Researcher: The target is a DUF7661 family protein from Pseudomonadota, possibly a single domain of it: MKFDIYGRFKVEVRRENDSWIVYRSELGKRSRLYDIVVPPDLMEGEIATYLDDIFHEYARYGESVEVLGD

The starting nanobody, numbered sequentially like the target, is: QVQLVESGGGLVQTGDSLRLSCAASGRTEDTNAMGWFRQAPGKERELVAAILTRSGYTYYADFAKGRFTISRDNAKNMLYLRMSSLKPEDTAVYYCAAARSPIRYYSAEYYDYWGQGTQVTVSS

The predicted pose of the binder on its target:
Amino acid sequence: MKFDIYGRFKVEVRRENDSWIVYRSELGKRSRLYDIVVPPDLMEGEIATYLDDIFHEYARYGESVEVLGD
Amino acid sequence: QVQLVESGGGLVQTGDSLRLSCAASGRTEDTNAMGWFRQAPGKERELVAAILTRSGYTYYADFAKGRFTISRDNAKNMLYLRMSSLKPEDTAVYYCAAARSPIRYYSAEYYDYWGQGTQVTVSS
Repeated sequence: MKFDIYGRFKVEVRRENDSWIVYRSELGKRSRLYDIVVPPDLMEGEIATYLDDIFHEYARYGESVEVLGD
Repeated sequence: QVQLVESGGGLVQTGDSLRLSCAASGRTEDTNAMGWFRQAPGKERELVAAILTRSGYTYYADFAKGRFTISRDNAKNMLYLRMSSLKPEDTAVYYCAAARSPIRYYSAEYYDYWGQGTQVTVSS
């Protein structure tokens, strides 16, 4: 799943080996973000809210974490 | 400034339950994560559990899963840790902590405010 963080950067969260792994996504490149922990027991639908919580200090009024579709 | 005061520690026996409390005061609206950490003699301070204050999401260290429960009473500015099935390995000083930045809530070095700790001792 891909997410837009407040219109500033994008992350991809992938289910790998019963864990959620977070990648920074930029222009065809994908690098793992080791500092971002997504708990393995979160359901897919809960991830956007979780990311909004942990990244909230970067949010300005009215900005949100958006799920990106393909 | 945020002030944190822990209570509820003590001496208990293996298998007992105990509830720790943490009273938060001051500018608590500036904090976005709270947690319990513990430190046994000669060891580094380690995360027990954390809670993200906006969503209420809770995170547990592996040793705490299934035995410990973190919770928060927003109206009272209280943080709790219910500990059950206690073992001698849980013997430590337990600290309440709060962080302005929640992004690294799992790491002690990113917490800005700390209580003075409450001793929990679990005998055989």

Modeller: All structures here are computed, and each change in binding reflects how a structure prediction rates that variant's interface, not a measurement.

Researcher: What does Y105W do in CDR3?

Modeller: It is predicted to strengthen binding. The starting nanobody has no reliable placement on the target, whereas Trp105 packs against target Pro39 and Tyr50 and hydrogen-bonds to Tyr50. The larger ring may provide an anchor. This mutant becomes the template.

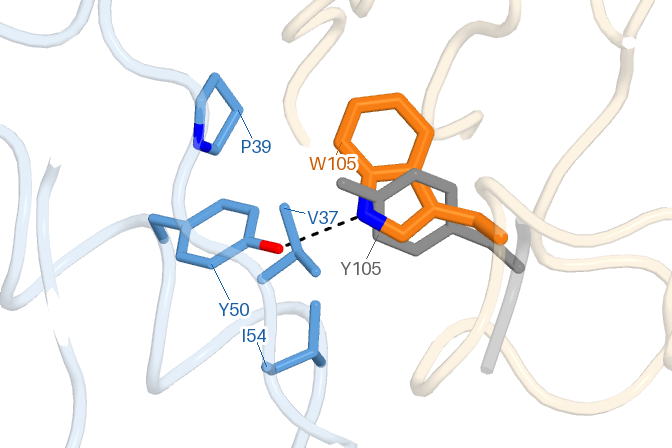
Y105W beside target Val37, Pro39, Tyr50 and Ile54, with the old side chain gray, the new one orange and target residues blue. Each close-up shows one of several predicted models, with close polar atoms joined by dashes; the description keeps to bonds found in a majority of the models.

Researcher: And Y57I, in CDR2?

Modeller: The modelled interface improves. Tyr57 lay against target Leu42, Glu46, Thr49 and Tyr50; Ile57 keeps only Leu42 and Tyr50, a hydrophobic pair that may suit an aliphatic side chain better. Elsewhere, binder Ser101 gains a hydrogen bond to target Glu57, and binder Ile103 leaves target Phe55. The template takes on Y57I.

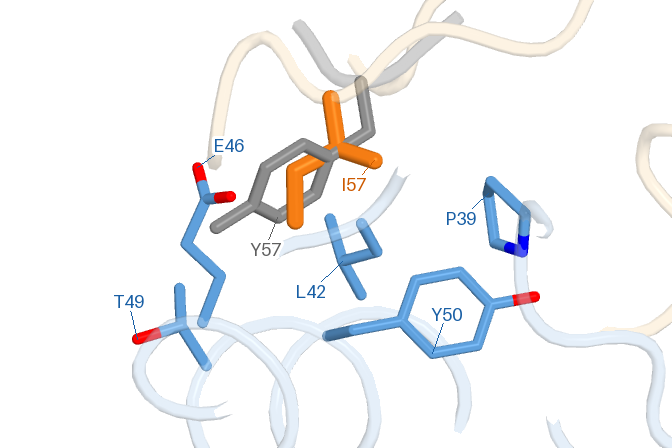
Y57I with target Leu42, Glu46, Thr49 and Tyr50.

Researcher: How about W105M/Y106H in CDR3?

Modeller: That pair is expected to hurt. Met105 still touches target Tyr50, but loses the hydrogen bond and the Pro39 contact. His106 stays on target Val37 without tyrosine's hydrogen bond to the Asp35 backbone. Binder Ser101 and Ile103 also lose contacts. Either mutation could be responsible, and neither is kept.

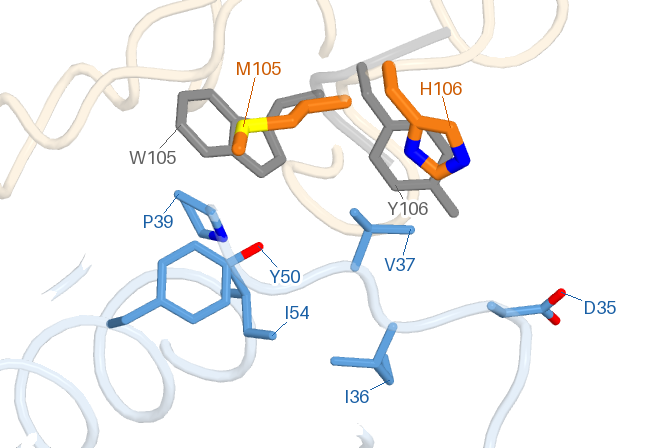
W105M/Y106H near target Asp35, Val37, Pro39 and Tyr50.

Researcher: What about L52V in CDR2 with P102E/I103M in CDR3?

Modeller: Binding is predicted to weaken sharply, with no dependable docking left. In the template, which stays, Leu52 packs on target Tyr50 and Asp53, Pro102 on target Ile54, and Ile103 on target Tyr58. A charge beside Ile54 may be costly, but the three effects cannot be separated.

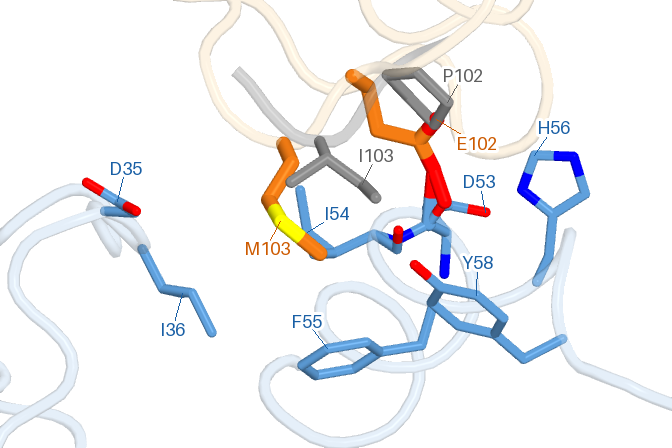
P102E and I103M near target Ile54, Phe55 and Tyr58.

Researcher: What happens with I57H?

Modeller: The modelled interface deteriorates badly, and the nanobody no longer finds a convincing position. A polar ring probably replaces isoleucine poorly against target Leu42 and Tyr50. Ile57 stays.

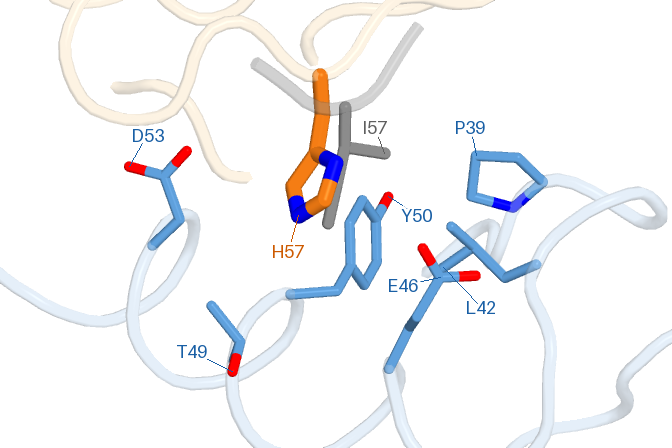
I57H beside target Leu42 and Tyr50.

Researcher: And R54Y in CDR2?

Modeller: It is expected to hurt greatly. Arg54 forms a salt bridge with target Asp53 and rests against His56; with tyrosine, the placement becomes uncertain. This acidic part of the target helix seems to favor a positive charge, so the template keeps arginine.

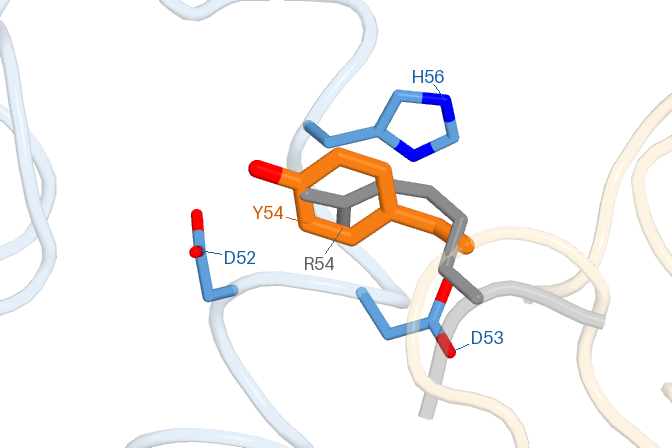
R54Y with target Asp52, Asp53 and His56.

Researcher: What does L52Y/R54H/T58L do, all in CDR2?

Modeller: It is predicted to weaken binding severely and is dropped. No reliable complex emerges. Binder Thr58 only grazed target Pro39, so I suspect the bulkier residue against target Tyr50 or the loss of arginine's salt bridge, though this mutant isolates neither.

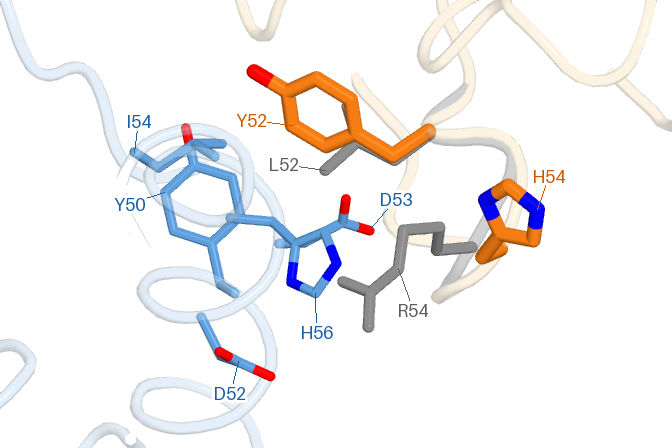
L52Y and R54H, laid onto the template's pose, near target Tyr50, Asp53 and His56.

Researcher: How does I103L/S107R in CDR3 fare?

Modeller: The modelled interface improves. Ile103 touched target Tyr58, while Leu103 settles against target Ile36, Ile54 and Phe55. Leucine's different branching may fit that hydrophobic cluster better. Position 107 has no lasting target contact before or after, although a contribution cannot be excluded. Both mutations enter the template.

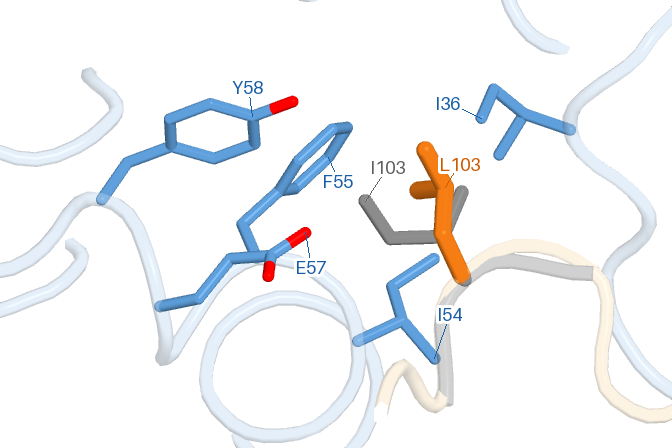
I103L among target Ile36, Ile54, Phe55 and Tyr58.

Researcher: What about I57W?

Modeller: A large weakening of binding is predicted. Trp57 retains target Leu42 and Tyr50 and adds Glu46, so lost contacts do not explain it. The ring may simply be too bulky here, and isoleucine remains.

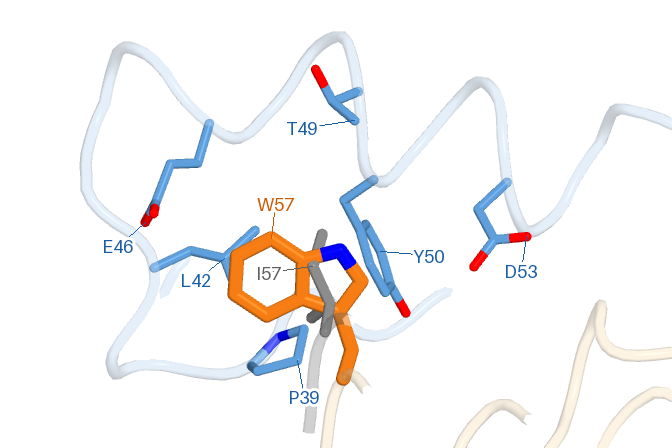
I57W with target Leu42, Glu46 and Tyr50.

Researcher: And L52F/R54G/Y59R in CDR2?

Modeller: Together they are expected to hurt badly, leaving no trustworthy arrangement. They alter three contact points at once: Leu52 on target Tyr50 and Asp53, Arg54 now bridging target Asp52 and Asp53, and Tyr59 on target Val37 and Pro39. Glycine cannot replace those salt bridges, but the blame may be shared. The template stands.

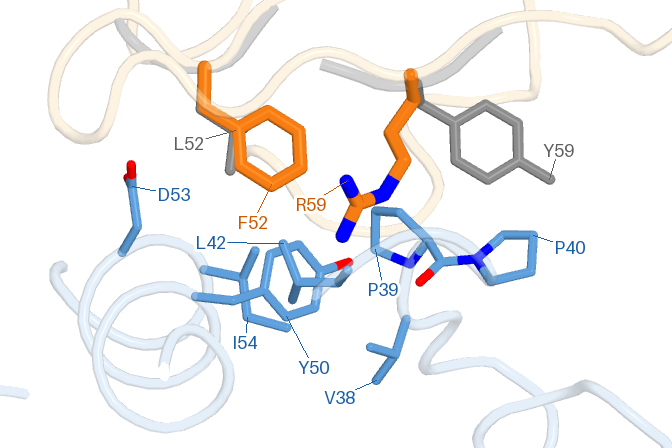
L52F and Y59R, laid onto the template's pose, near target Pro39, Tyr50 and Asp53.

Researcher: What does I57V do?

Modeller: The modelled interface deteriorates, so it is set aside. Val57 keeps target Leu42 and Tyr50 and adds Pro39. Binder Asn32 and Pro102 gain packing on target His56, and binder Arg54 on target Asp53, while Ser101 loses its bond to target Glu57. The contacts give no clear explanation; valine may fill the space less well.

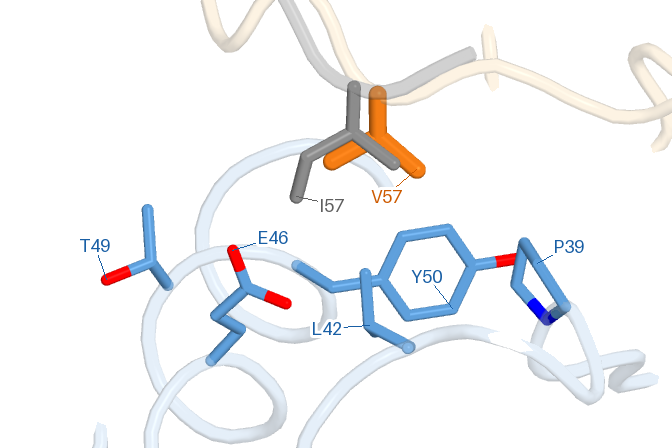
I57V beside target Pro39, Leu42 and Tyr50.

Researcher: How about S55N in CDR2?

Modeller: It is predicted to weaken binding substantially. Ser55 packs against target Asp53 and hydrogen-bonds to it through both side chain and backbone. Asn55 keeps a hydrogen bond but loses the backbone bond and the packing. Binder Leu52 also leaves target Asp53, and Leu103 leaves target Ile36. Serine's small size probably lets the loop sit close, and it is retained.

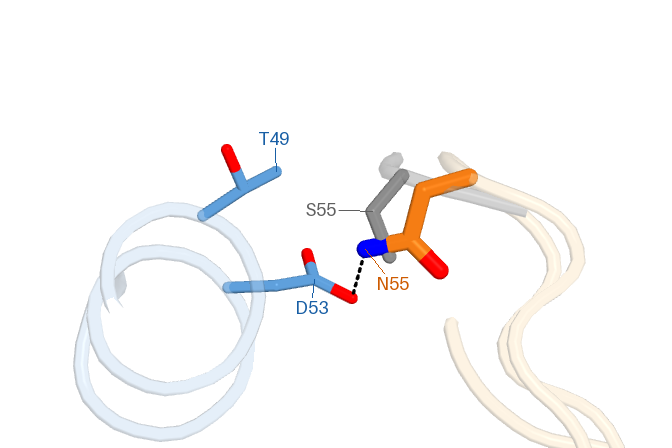
S55N with target Thr49 and Asp53.

Researcher: And L52A/Y106R, across CDR2 and CDR3?

Modeller: The modelled interface deteriorates drastically, with no credible docking. Alanine offers little to pack on target Tyr50, and arginine replaces the ring that lay on target Val37 and bonded to the Asp35 backbone. Either could matter, and neither is adopted.

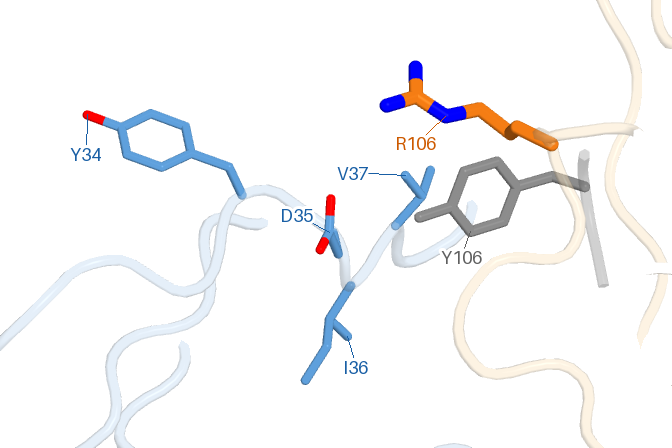
Y106R near target Asp35 and Val37.

Researcher: What about S101F in CDR3?

Modeller: Predicted binding is essentially unchanged. Serine's hydrogen bond to target Glu57 gives way to phenylalanine packing on the same residue, suggesting that the bond is dispensable. The template keeps serine.

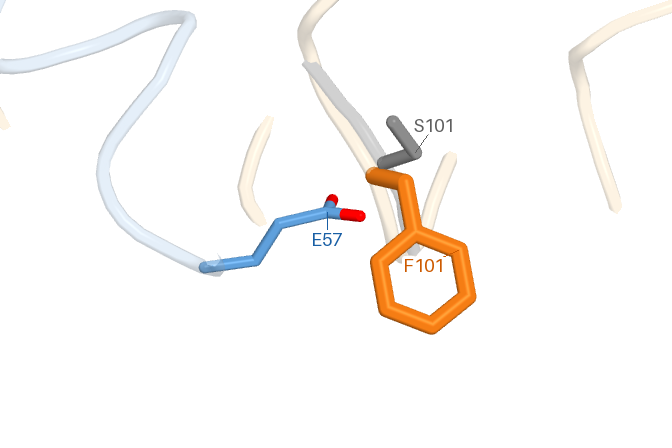
S101F beside target Glu57.

Researcher: What does I57Y/W105Y do, restoring both starting tyrosines?

Modeller: It is expected to hurt considerably and is not kept. Tyr57 touches target Pro39 as well as Leu42 and Tyr50. Tyr105 still packs on and hydrogen-bonds to target Tyr50, but trades Pro39 for Ile54. Much of the contact pattern survives, so the closeness of fit may be what suffers.

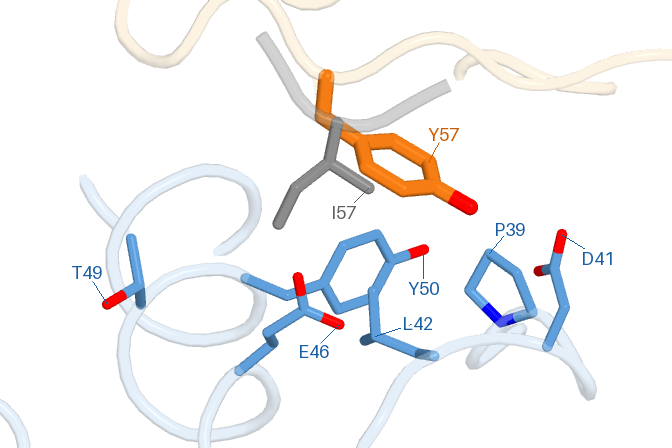
I57Y with target Pro39, Leu42 and Tyr50.

Researcher: And Y59R/Y106I?

Modeller: Binding is predicted to weaken greatly. Tyr59 packed on target Val37 and Pro39, whereas Arg59 only skims the loop from Val37 to Pro40. Ile106 holds target Val37 but has no hydroxyl for the Asp35 backbone. New contacts from binder Asn32 and Pro102 to target His56 apparently cannot compensate. Both tyrosines stay.

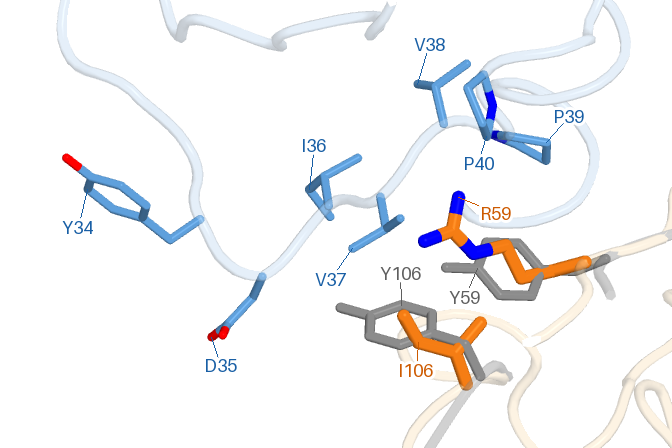
Y59R/Y106I along target Asp35, Val37, Pro39 and Pro40.

Researcher: How about S55R in CDR2 with R104H in CDR3?

Modeller: The modelled interface deteriorates. Arg55 gains salt bridges to target Asp52 and Asp53 and packing on Thr49, but gives up serine's hydrogen bonds. His104 touches target Asp35 without arginine's salt bridge, and binder Ile57 loses target Leu42. The new charge pairs seem not to cover these losses, so the template is unchanged.

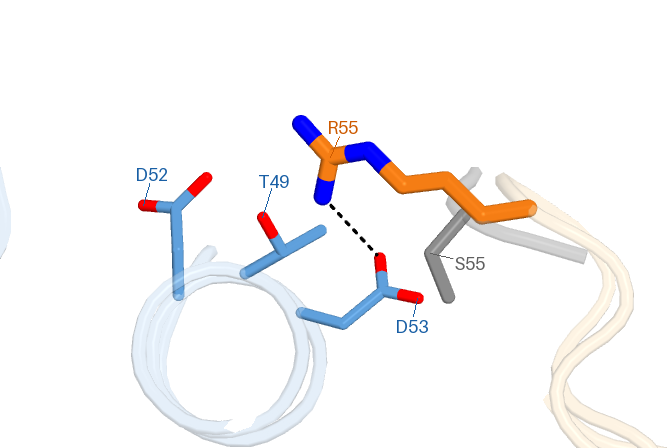
S55R near target Thr49, Asp52 and Asp53.

Researcher: What does L52Y do alone?

Modeller: It is expected to hurt severely, again leaving the docking unresolved. This time the effect belongs to position 52: the space against target Tyr50 and Asp53 seems to suit leucine far better than a large polar ring. Leu52 remains.

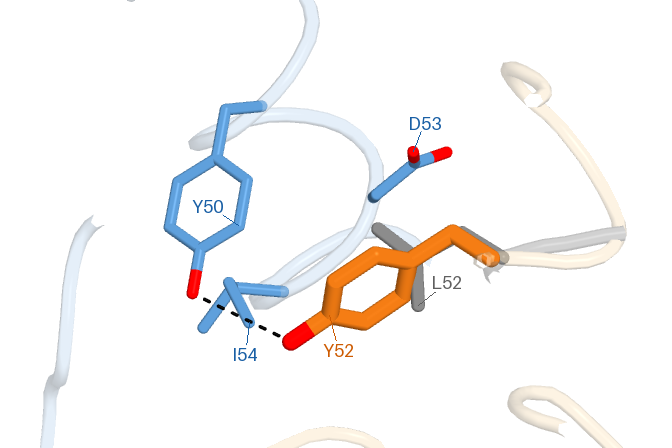
L52Y beside target Tyr50, Asp53 and Ile54.

Researcher: And M34L/T53P/R100V, one in each CDR?

Modeller: The combination is predicted to strengthen binding and becomes the template. None of these positions touches the target consistently, before or after. Elsewhere, framework Lys65 gains a salt bridge to target Asp41, and binder Tyr59 shifts from target Val37 to Pro40. Binder Arg54 loses its bridge to target Asp53, and Arg104 its packing on target Asp35. The mutations may reshape or steady the loops, but the contacts do not establish a cause.

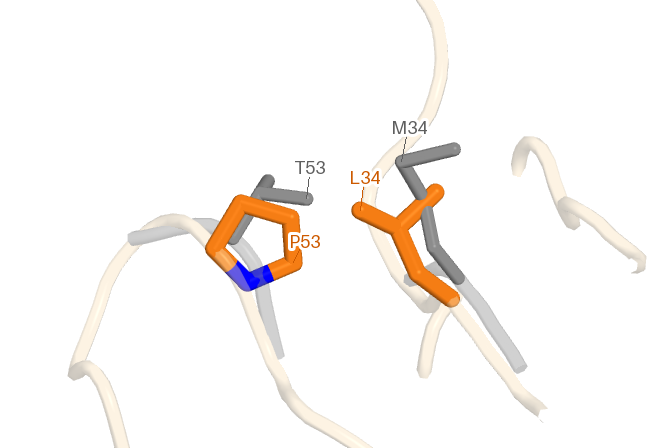
M34L and T53P, with no target residue close enough to be drawn.

Researcher: Which design is best overall?

Modeller: That last template, carrying M34L/T53P/Y57I/R100V/I103L/Y105W/S107R. Its interface is confidently modelled, and its predicted binding is far stronger than the starting nanobody's. Its sequence is: QVQLVESGGGLVQTGDSLRLSCAASGRTEDTNALGWFRQAPGKERELVAAILPRSGITYYADFAKGRFTISRDNAKNMLYLRMSSLKPEDTAVYYCAAAVSPLRWYRAEYYDYWGQGTQVTVSS

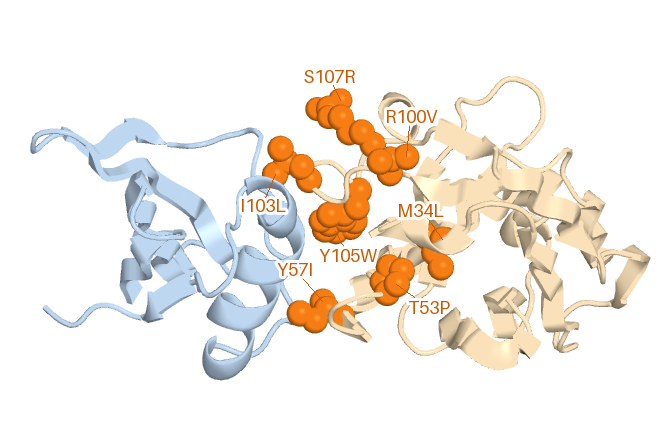
The final complex, with the target pale blue, the binder pale orange and side chains that differ from the start as orange spheres.

Researcher: What does this target want from a binder?

Modeller: The predictions favor well-fitted hydrophobic side chains around target Tyr50 and its neighbors: binder Leu52, Ile57 reaching target Leu42, and Trp105 spanning target Pro39 and Tyr50. Binder Pro102 and Leu103 cover target Ile54, with leucine extending to Ile36 and Phe55. Tyrosines at binder positions 59 and 106 lie along the target loop, the latter bonding to its backbone, though both were changed only in combinations.

For the target's acidic residues, the predictions favor a small hydrogen-bonding serine at binder position 55, facing target Asp53, and arginine at 54, reaching target Asp52 and His56. Binder Arg104 and Lys65 add salt bridges to target Asp35 and Asp41, though their individual worth is untested.

They disfavor rings or the shorter valine at binder position 57, tyrosine at 52 or 54, and asparagine at 55. Extra contacts alone do not make a better predicted interface; the size and shape of each side chain appear to matter more.